# A minibinder against a BlaI/MecI/CopY family regulator

The target was a BlaI/MecI/CopY family transcriptional regulator from an Omnitrophica bacterium.

Target sequence: MITLNKEELTPNETVVLSIIYELGEADVYDVLEYIKNEKDWQYTSVENFLSKLHAKGYVDRVKRSHRYRYKPKLPLGKVLGRVLDHLFRGILRDNPTPLVDYLLENRKLRPKDEKILRSLIDTVIQDDNKAE

Starting binder: MKKLSKKERKKAKRLFRQGAFLASEVIVRRRKKGKPVPEFVIGFLEIFYDGKAFFNEIFDEDSEELEYYKKILKEVKND

The two are predicted to dock like this:
């Protein structure tokens, strides 16, 4: 069982992480170029966000051409599934089935939403074998 | 299933906000590039919105955050 970090992400760290998922692999300048029309960020700010993401275990990095290049450490499905898993374990005592049953019983979910919820839970359980 | 304690609600709120915001950012960025949005990402955000009965304990009523997610979900469904 892989132990994920438990550190919360700040909003800015989350924005940077989403950019890394979109780009696949990036250095600080790639992130700056991507966000230039949305945020007024400086090199040192982005470097700090990426350093924090690395320290929290959300990205890997390698040094190339005198700069770090970052990429996601975990598939996005695993990150989102871990949010659900943490909620289930902290509130529903290690069993996601009661949450799924509660949502289904309340009939607020459309049939396709039920399928999506079950798929997310299954992804958390099975994701250690392959990233998708 | 038991009701969430006050402490558990705060923790769940923080965790869901983190996940919902990440999911929403992924949706926005992929749509901006004309790329398909993975269905599991849309589903994660829909759990927040369509599952209000379960999650009313987590969020303040009529929060700006929930309206933002509603707008994103409406846009992605109308593609």
């Amino acid at each position: 069982m892989i132990t994920l970090n438990k550190e919360e992400l700040t909003p800015n760290e989350t924005v940077v992480l989403s950019i890394i998922y979109e780009l696949g692999e990036a250095d600080v300048y790639d992130v700056l170029e991507y966000i230039k029309n949305e945020k007024d960020w400086q090199y040192t700010s982005v470097e700090n966000f990426l350093s924090k993401l690395h320290a929290k275990g959300y990205v890997d990095r390698v040094k190339r051409s005198h700069r770090y290049r970052y990429k996601p450490k975990l598939p996005l499905g695993k990150v989102l599934g871990r949010v659900l898993d943490h909620l289930f374990r902290g509130i529903l005592r290690d069993n996601p089935t009661p949450l799924v049953d509660y949502l289904l019983e309340n009939r607020k979910l459309r049939p396709k939403d039920e399928k999506i919820l079950r798929s997310l839970i299954d992804t958390v359980i099975q994701d250690d074998n392959k990233a998708e | 299933m038991k009701k969430l304690s006050k402490k558990e609600r705060k923790k769940a709120k923080r965790l869901f906000r983190q996940g919902a915001f990440l999911a929403s950012e992924v949706i926005v960025r992929r749509r901006k590039k004309g790329k398909p949005v993975p269905e599991f990402v849309i589903g994660f955000l829909e759990i927040f919105y369509d599952g209000k009965a379960f999650f009313n304990e987590i969020f303040d009523e009529d929060s700006e955050e929930l309206e933002y997610y509603k707008k994103i979900l409406k846009e992605v469904k109308n593609d």

All structures and effects on binding below are a prediction model's estimates, presumably sensible but never measured.

## The two binder helices

The first mutant changed binder Lys33 to Pro and Phe54 to Pro. These helical residues had rested on target Tyr34 and Leu99, respectively. Predicted binding was greatly reduced, and the binder could not be placed reliably. Proline cannot donate a backbone hydrogen bond, so either change may have disrupted a helix.

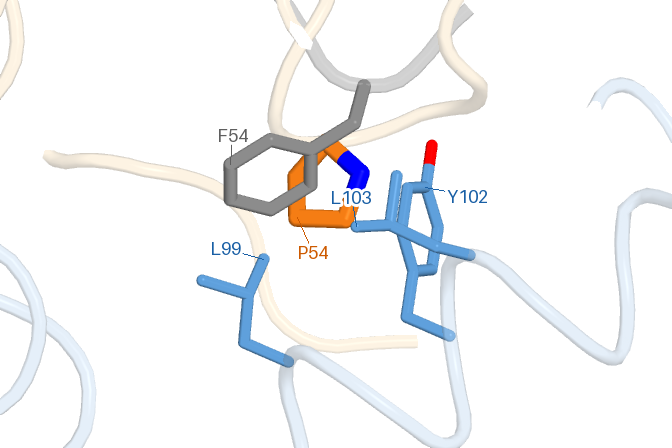
Phe54 to Pro, overlaid on the earlier pose (old side chain gray, new orange), with target Leu99, Tyr102 and Leu103 in blue. Only one of the repeated predictions is pictured each time, with dashes for its possible hydrogen bonds; the text goes by what most predictions agree on, which may be fewer bonds.

Mutant 2 changed Arg14 to Lys in the first helix, where the arginine formed a salt bridge with target Glu8. Predicted binding was essentially unchanged. Lysine kept the bridge, as its positive charge would suggest. The starting design remained the template, the best design so far.

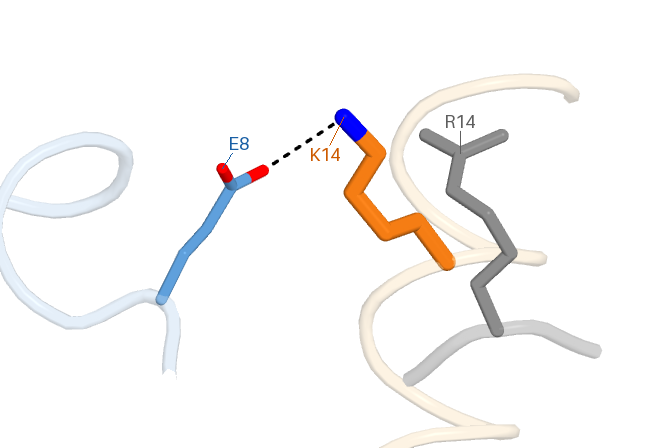
Arg14 to Lys beside target Glu8.

In the second helix, binder Phe40 lay against target Leu76, Gly77 and Leu80. Mutant 3 changed Phe40 to Leu, and predicted binding improved. Leucine touched target Gly77 and Leu120, while binder Lys33 moved from target Tyr34 to Glu22. The ring may have been too bulky for this spot. This mutant became the template.

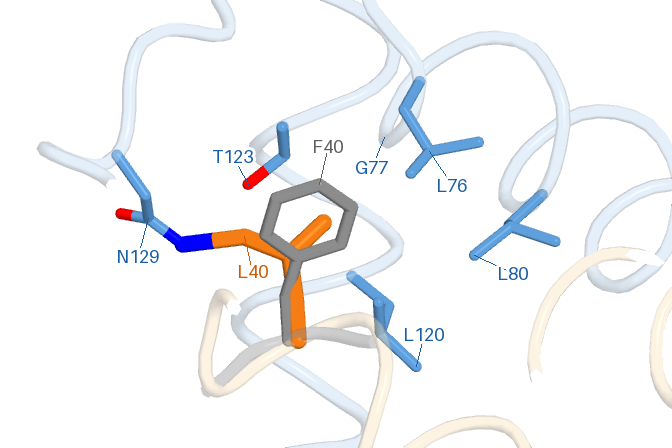
Phe40 to Leu near target Leu76, Gly77, Leu80 and Leu120.

## The first helix and its flanking loops

Mutant 4 combined Lys11 to Gln with Leu22 to Tyr. The lysine only grazed target Glu8, whereas the leucine nestled among target Thr14, Leu17, Ser18 and Leu76. Predicted binding was reduced. Glutamine reached target Ile91, and tyrosine added target Val79 and Leu80 to the leucine's partners. Its large ring and polar hydroxyl may have suited this mostly nonpolar site poorly, though the glutamine could have contributed.

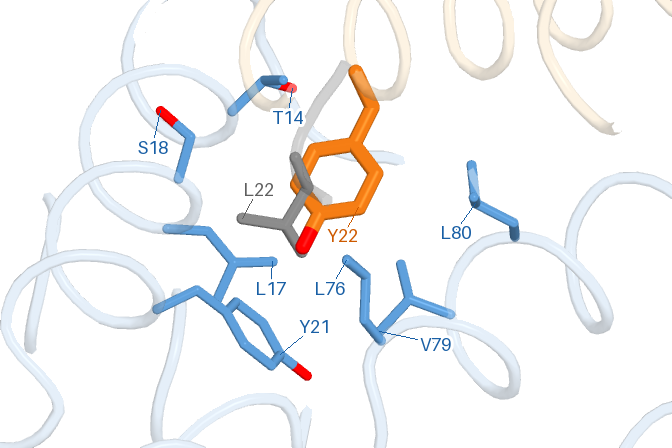
Leu22 to Tyr among target Thr14, Leu17, Ser18, Leu76, Val79 and Leu80.

Mutant 5 changed Lys11 to Glu, again near target Glu8, and Lys35 to Arg, at a loop position salt-bridged to target Glu22. The pair left predicted binding about the same. Glutamate leaned on target Ile91, and arginine preserved the bridge. Tolerance of a charge reversal at binder position 11 suggested that tyrosine had been the previous mutant's main problem.

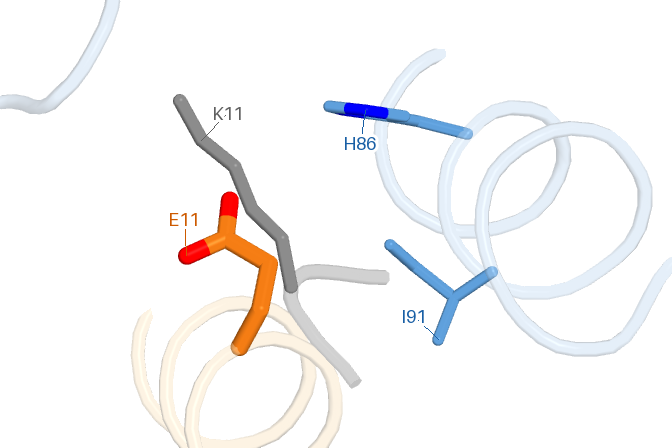
Lys11 to Glu near target His86 and Ile91, with the old binder overlaid on the new pose.

Next came Arg14 to Ile, at the salt bridge to target Glu8, with Gly51 to Pro, at a second-helix position lacking a steady target partner. Predicted binding was little changed. Isoleucine only brushed the glutamate and proline found no partner, but binder Glu8 and Ala12 met target Ile91, and binder Ala23 met target Leu80. The bridge appeared dispensable, unless these contacts made up for it.

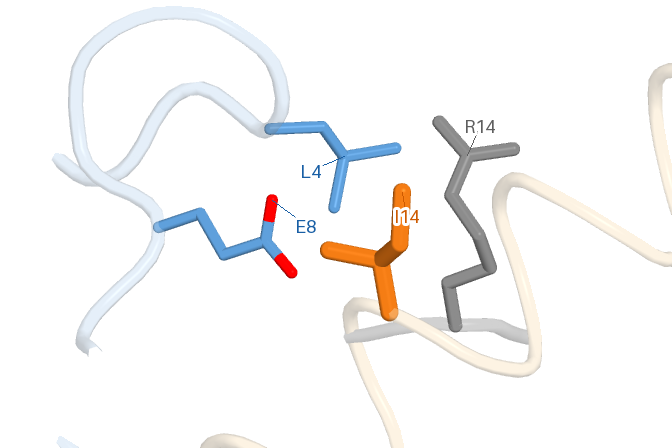
Arg14 to Ile near target Leu4 and Glu8, with the old binder overlaid on the new pose.

Mutant 7 carried Leu4 to Tyr and Arg29 to Lys. The leucine, in the N-terminal loop, rested on target Gly90. The arginine hydrogen-bonded to target Ser18, lay along Ile19 and Tyr34, and formed a salt bridge with Glu38. Predicted binding was sharply reduced, with no dependable arrangement of the chains. Lysine keeps the charge but lacks arginine's flat, hydrogen-bonding guanidinium group. That loss or the tyrosine's bulk could have been responsible.

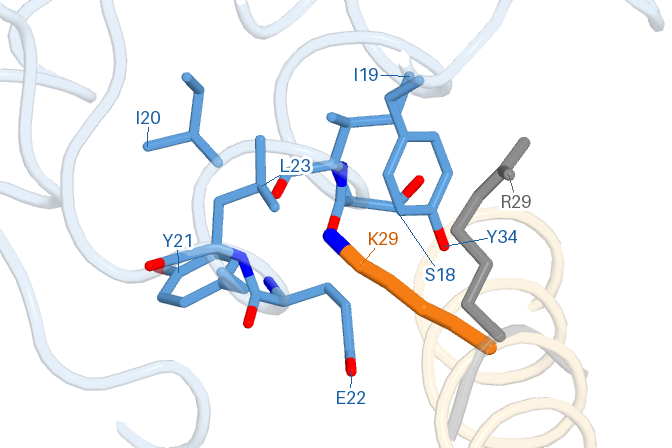
Arg29 to Lys, overlaid on the earlier pose, near target Ser18, Ile19, Glu22 and Tyr34.

In mutant 8, Met1 to Leu and Glu25 to Lys replaced residues making only glancing contact, the first with target Arg93 and the second with target Val15 and Ser18. Predicted binding was severely reduced, and the binder's position became uncertain. The old contacts did not explain this. Possibly a positive charge one helical turn from binder Arg29 disturbed that arginine.

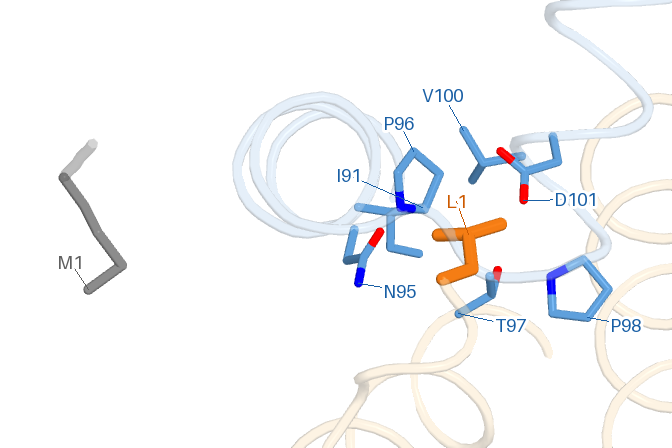
Met1 to Leu, overlaid on the earlier pose, near target Ile91, Asn95 and Pro98.

Mutant 9 paired Lys2 to Tyr with Arg29 to Leu. The lysine skimmed target Arg93, and the arginine linked target Ser18 and Glu38. The result was a large reduction in predicted binding, without a credible complex. Leucine can supply neither the hydrogen bond nor the salt bridge. Both replacements of binder Arg29 thus pointed to its importance, although neither was tested alone.

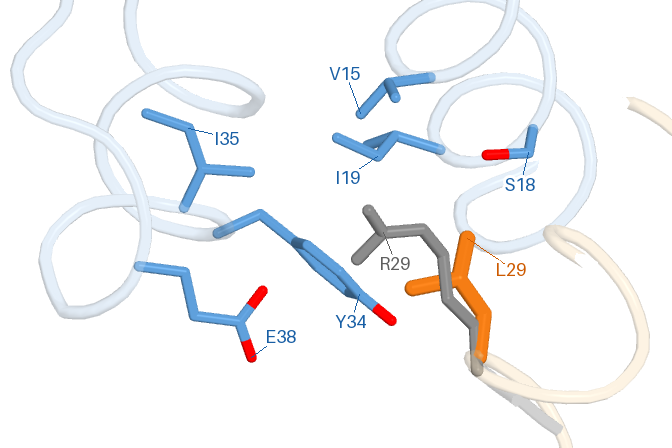
Arg29 to Leu near target Ser18, Ile19, Tyr34 and Glu38.

## The nonpolar center and its rim

Mutant 10 changed only Leu22 to Val, in the site lined by target Thr14, Leu17, Ser18 and Leu76. Predicted binding was reduced. Valine touched target Thr14 and Leu80, and the binder shifted: its Arg29 lost target Ser18, and its Phe21 lost target Val15. With both a shorter and a larger residue faring worse, leucine's size seemed well matched to this site.

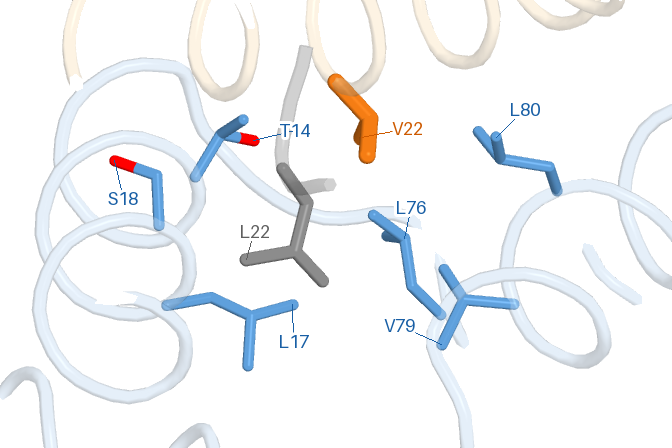
Leu22 to Val among target Thr14, Leu17, Ser18, Leu76 and Leu80.

Mutant 11 made two first-helix changes, Glu8 to Asp and Val26 to Met. The glutamate had no lasting target contact, and the valine sat on target Leu76. Together they reduced predicted binding. Aspartate also lacked a partner, while methionine spread across target Ser18, Tyr21 and Leu76. The longer side chain may have crowded the interface, or aspartate may have weakened the helix.

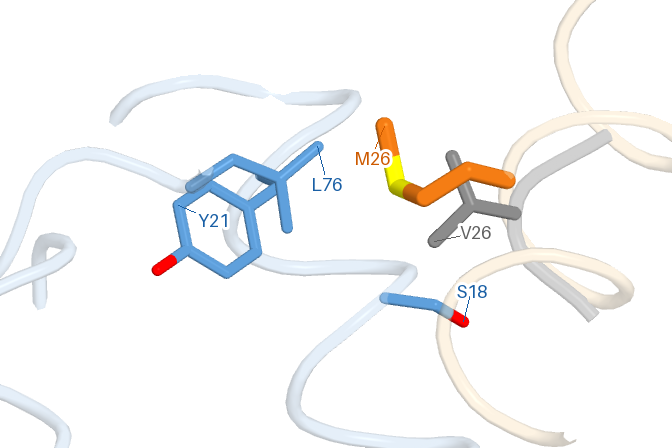
Val26 to Met near target Ser18, Tyr21 and Leu76, with the old binder overlaid on the new pose.

The twelfth mutant joined Leu4 to Phe, beside target Gly90, with Gly19 to Lys, where the first helix just reached target Leu80. Predicted binding was greatly reduced, and no trustworthy placement emerged. A long, charged side chain may not have fitted where glycine faced a nonpolar surface, but the aromatic ring at binder position 4 was also suspect.

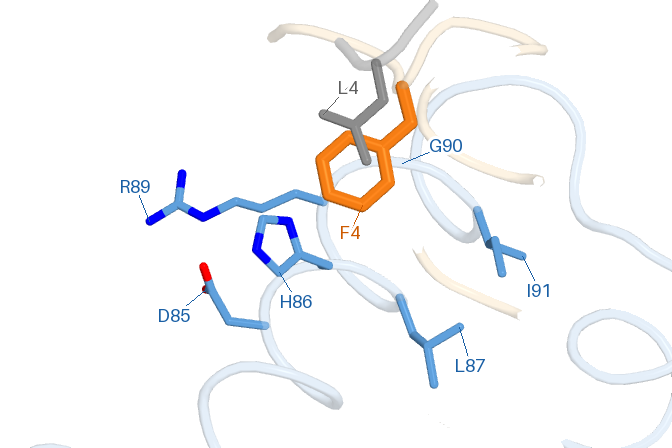
Leu4 to Phe, overlaid on the earlier pose, near target His86, Gly90 and Ile91.

Binder Leu15 lay against target Glu8, and mutant 13 changed Leu15 to Val alone. This reduced predicted binding. Valine touched target Val83, Leu87 and Ile91, seemingly suitable partners, so the contacts offered no clear explanation. Valine branches close to the backbone and favors helices less than leucine, which may have mattered.

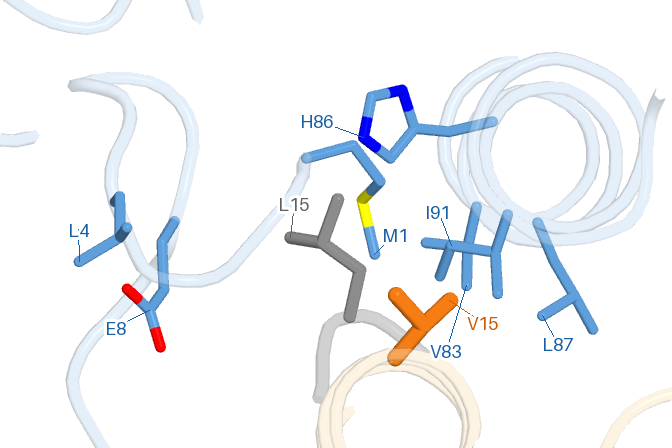
Leu15 to Val near target Glu8, Val83, Leu87 and Ile91.

Mutant 14 brought together Gln18 to Met and Val37 to Ala. The glutamine hydrogen-bonded to the backbone of target Leu9, while the valine, in the loop between the helices, had no regular target contact. Predicted binding was improved. Methionine settled against target Leu9, Tyr58 and Val83, and alanine stayed clear of the target. Nonpolar packing probably outweighed the lost hydrogen bond, though the changes were not separated. Both entered the template.

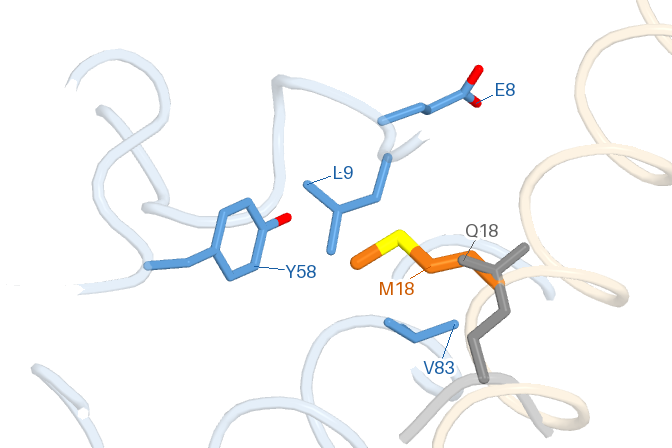
Gln18 to Met among target Glu8, Leu9, Tyr58 and Val83.

Mutant 15 combined Leu4 to Tyr with Ala23 to Ile. In the new template, these residues touched target Leu92 and Leu80, respectively. A steep reduction in predicted binding followed, leaving the binding geometry unresolved. Isoleucine may have overfilled a tight space. However, every mutant with an aromatic residue at binder position 4 had fared similarly, so the cause remained open.

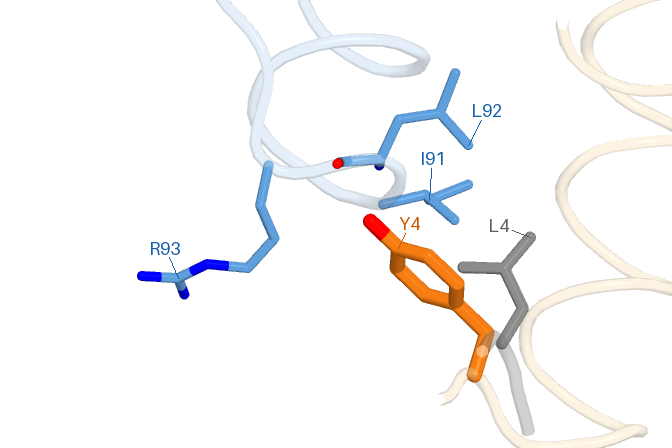
Leu4 to Tyr, overlaid on the earlier pose, near target Ile91, Leu92 and Arg93.

## The second helix and the N-terminal edge

Mutant 16 paired Val26 to Met with Glu46 to Leu. The valine touched target Ser18 and Leu76, and the glutamate formed a salt bridge with target Arg107. Predicted binding was greatly reduced. The binder shifted, methionine again reached target Tyr21, and leucine lay against target Asp113. Trading a charge pair for a nonpolar group beside an acid plausibly added to any crowding from methionine.

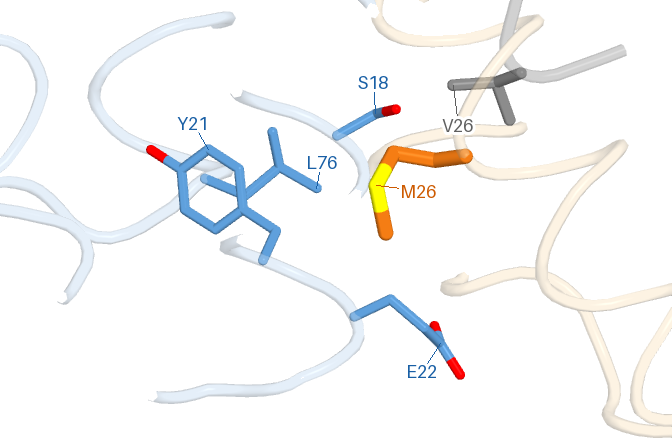
Val26 to Met near target Ser18, Tyr21, Glu22 and Leu76.

Mutant 17 changed Glu8 to Lys and Lys52 to Phe. The glutamate brushed target Ile91, and the lysine, in the second helix, had no consistent target partner. The combination improved predicted binding. The new lysine rested on target Ile91 and formed a salt bridge with target Asp94, while phenylalanine made no steady contact. Binder Phe16 also gained target Leu87 and Leu99. Charge matching was a plausible reason, though phenylalanine could have acted within the binder. Both changes joined the template.

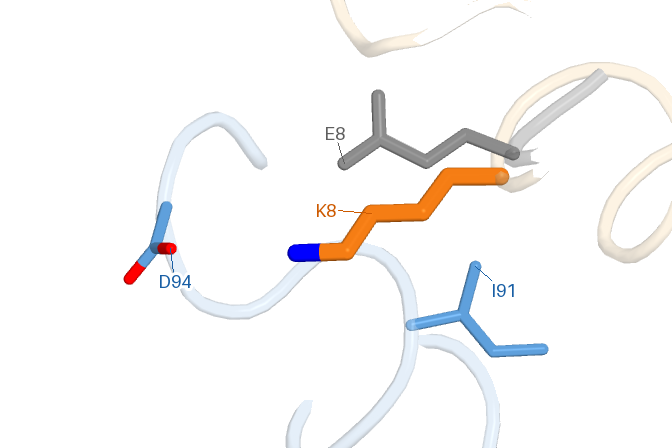
Glu8 to Lys near target Ile91 and Asp94, with the old binder overlaid on the new pose.

Mutant 18 changed Leu40 to Ala, where the leucine now only skimmed target Gly77. Predicted binding improved, although alanine had no steady target contact. As with the earlier step from phenylalanine to leucine, less bulk may have let the second helix sit more comfortably. Alanine's preference for helices may also have helped. This mutant became the template.

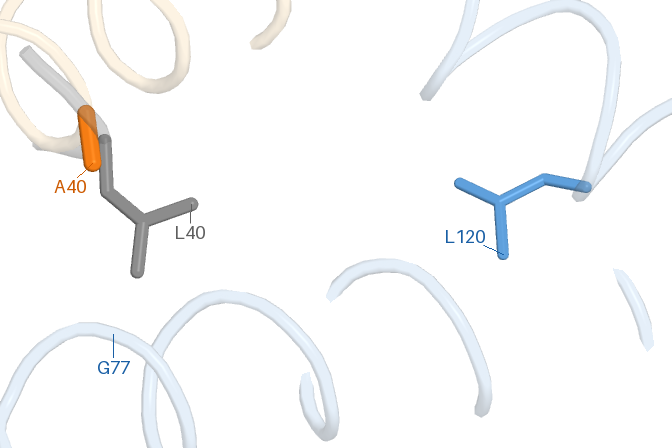
Leu40 to Ala near target Gly77 and Leu120.

Mutant 19 changed Lys2 to Met, at a loop residue with a backbone hydrogen bond to target Asn95. Predicted binding was practically unchanged. Methionine touched target Pro98, and binder Lys3 met target Asn95, apparently an even exchange. The template kept its lysine.

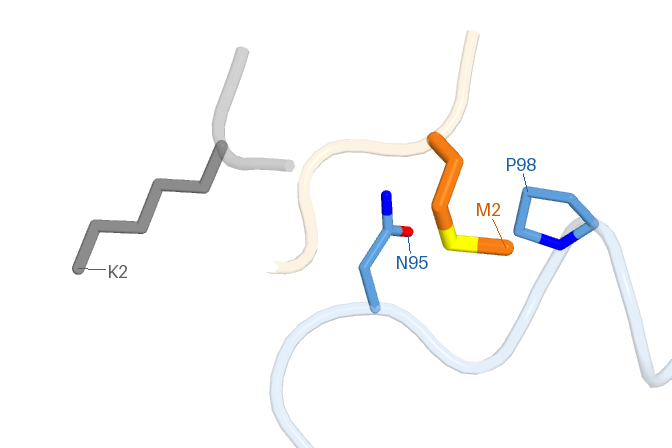
Lys2 to Met near target Asn95 and Pro98, with the old binder overlaid on the new pose.

## The whole interface

Mutant 18 was the best design overall, with a confidently modelled interface and greatly improved predicted binding over the start. It carried Glu8 to Lys, Gln18 to Met, Val37 to Ala, Phe40 to Ala and Lys52 to Phe.

Final binder: MKKLSKKKRKKAKRLFRMGAFLASEVIVRRRKKGKPAPEAVIGFLEIFYDGFAFFNEIFDEDSEELEYYKKILKEVKND

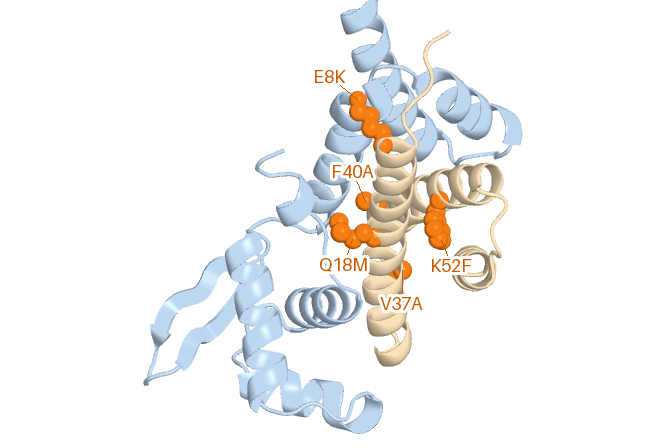
The final complex, with the target pale blue, the binder pale orange and the changed side chains as orange spheres.

The predictions favored a nonpolar center with closely fitted side chains. Binder Leu22 suited the site around target Thr14, Leu17, Leu76 and Leu80, and leucine outperformed valine at binder position 15. Binder Met18, against target Leu9 and Val83, and Val26, against target Leu76, belonged to the better designs, while position 40 did best when small. Binder Phe16, Phe21, Phe44, Phe48 and Phe54 supplied further packing, but none was tested alone.

Around that center, the predictions favored complementary charges: binder Arg29 at target Ser18 and Glu38, binder Glu46 at target Arg107, and binder Lys33 and Lys35 at target Glu22. Binder Lys8 lay on target Ile91, although its bridge to target Asp94 did not persist in the final model. Binder positions 11 and 14 were more forgiving.

On evidence from paired changes, the predictions argued against aromatic residues at binder position 4, larger side chains at 19, 23 and 26, lysine at 25, proline at 33 or 54, and any loss of binder Arg29 or Glu46.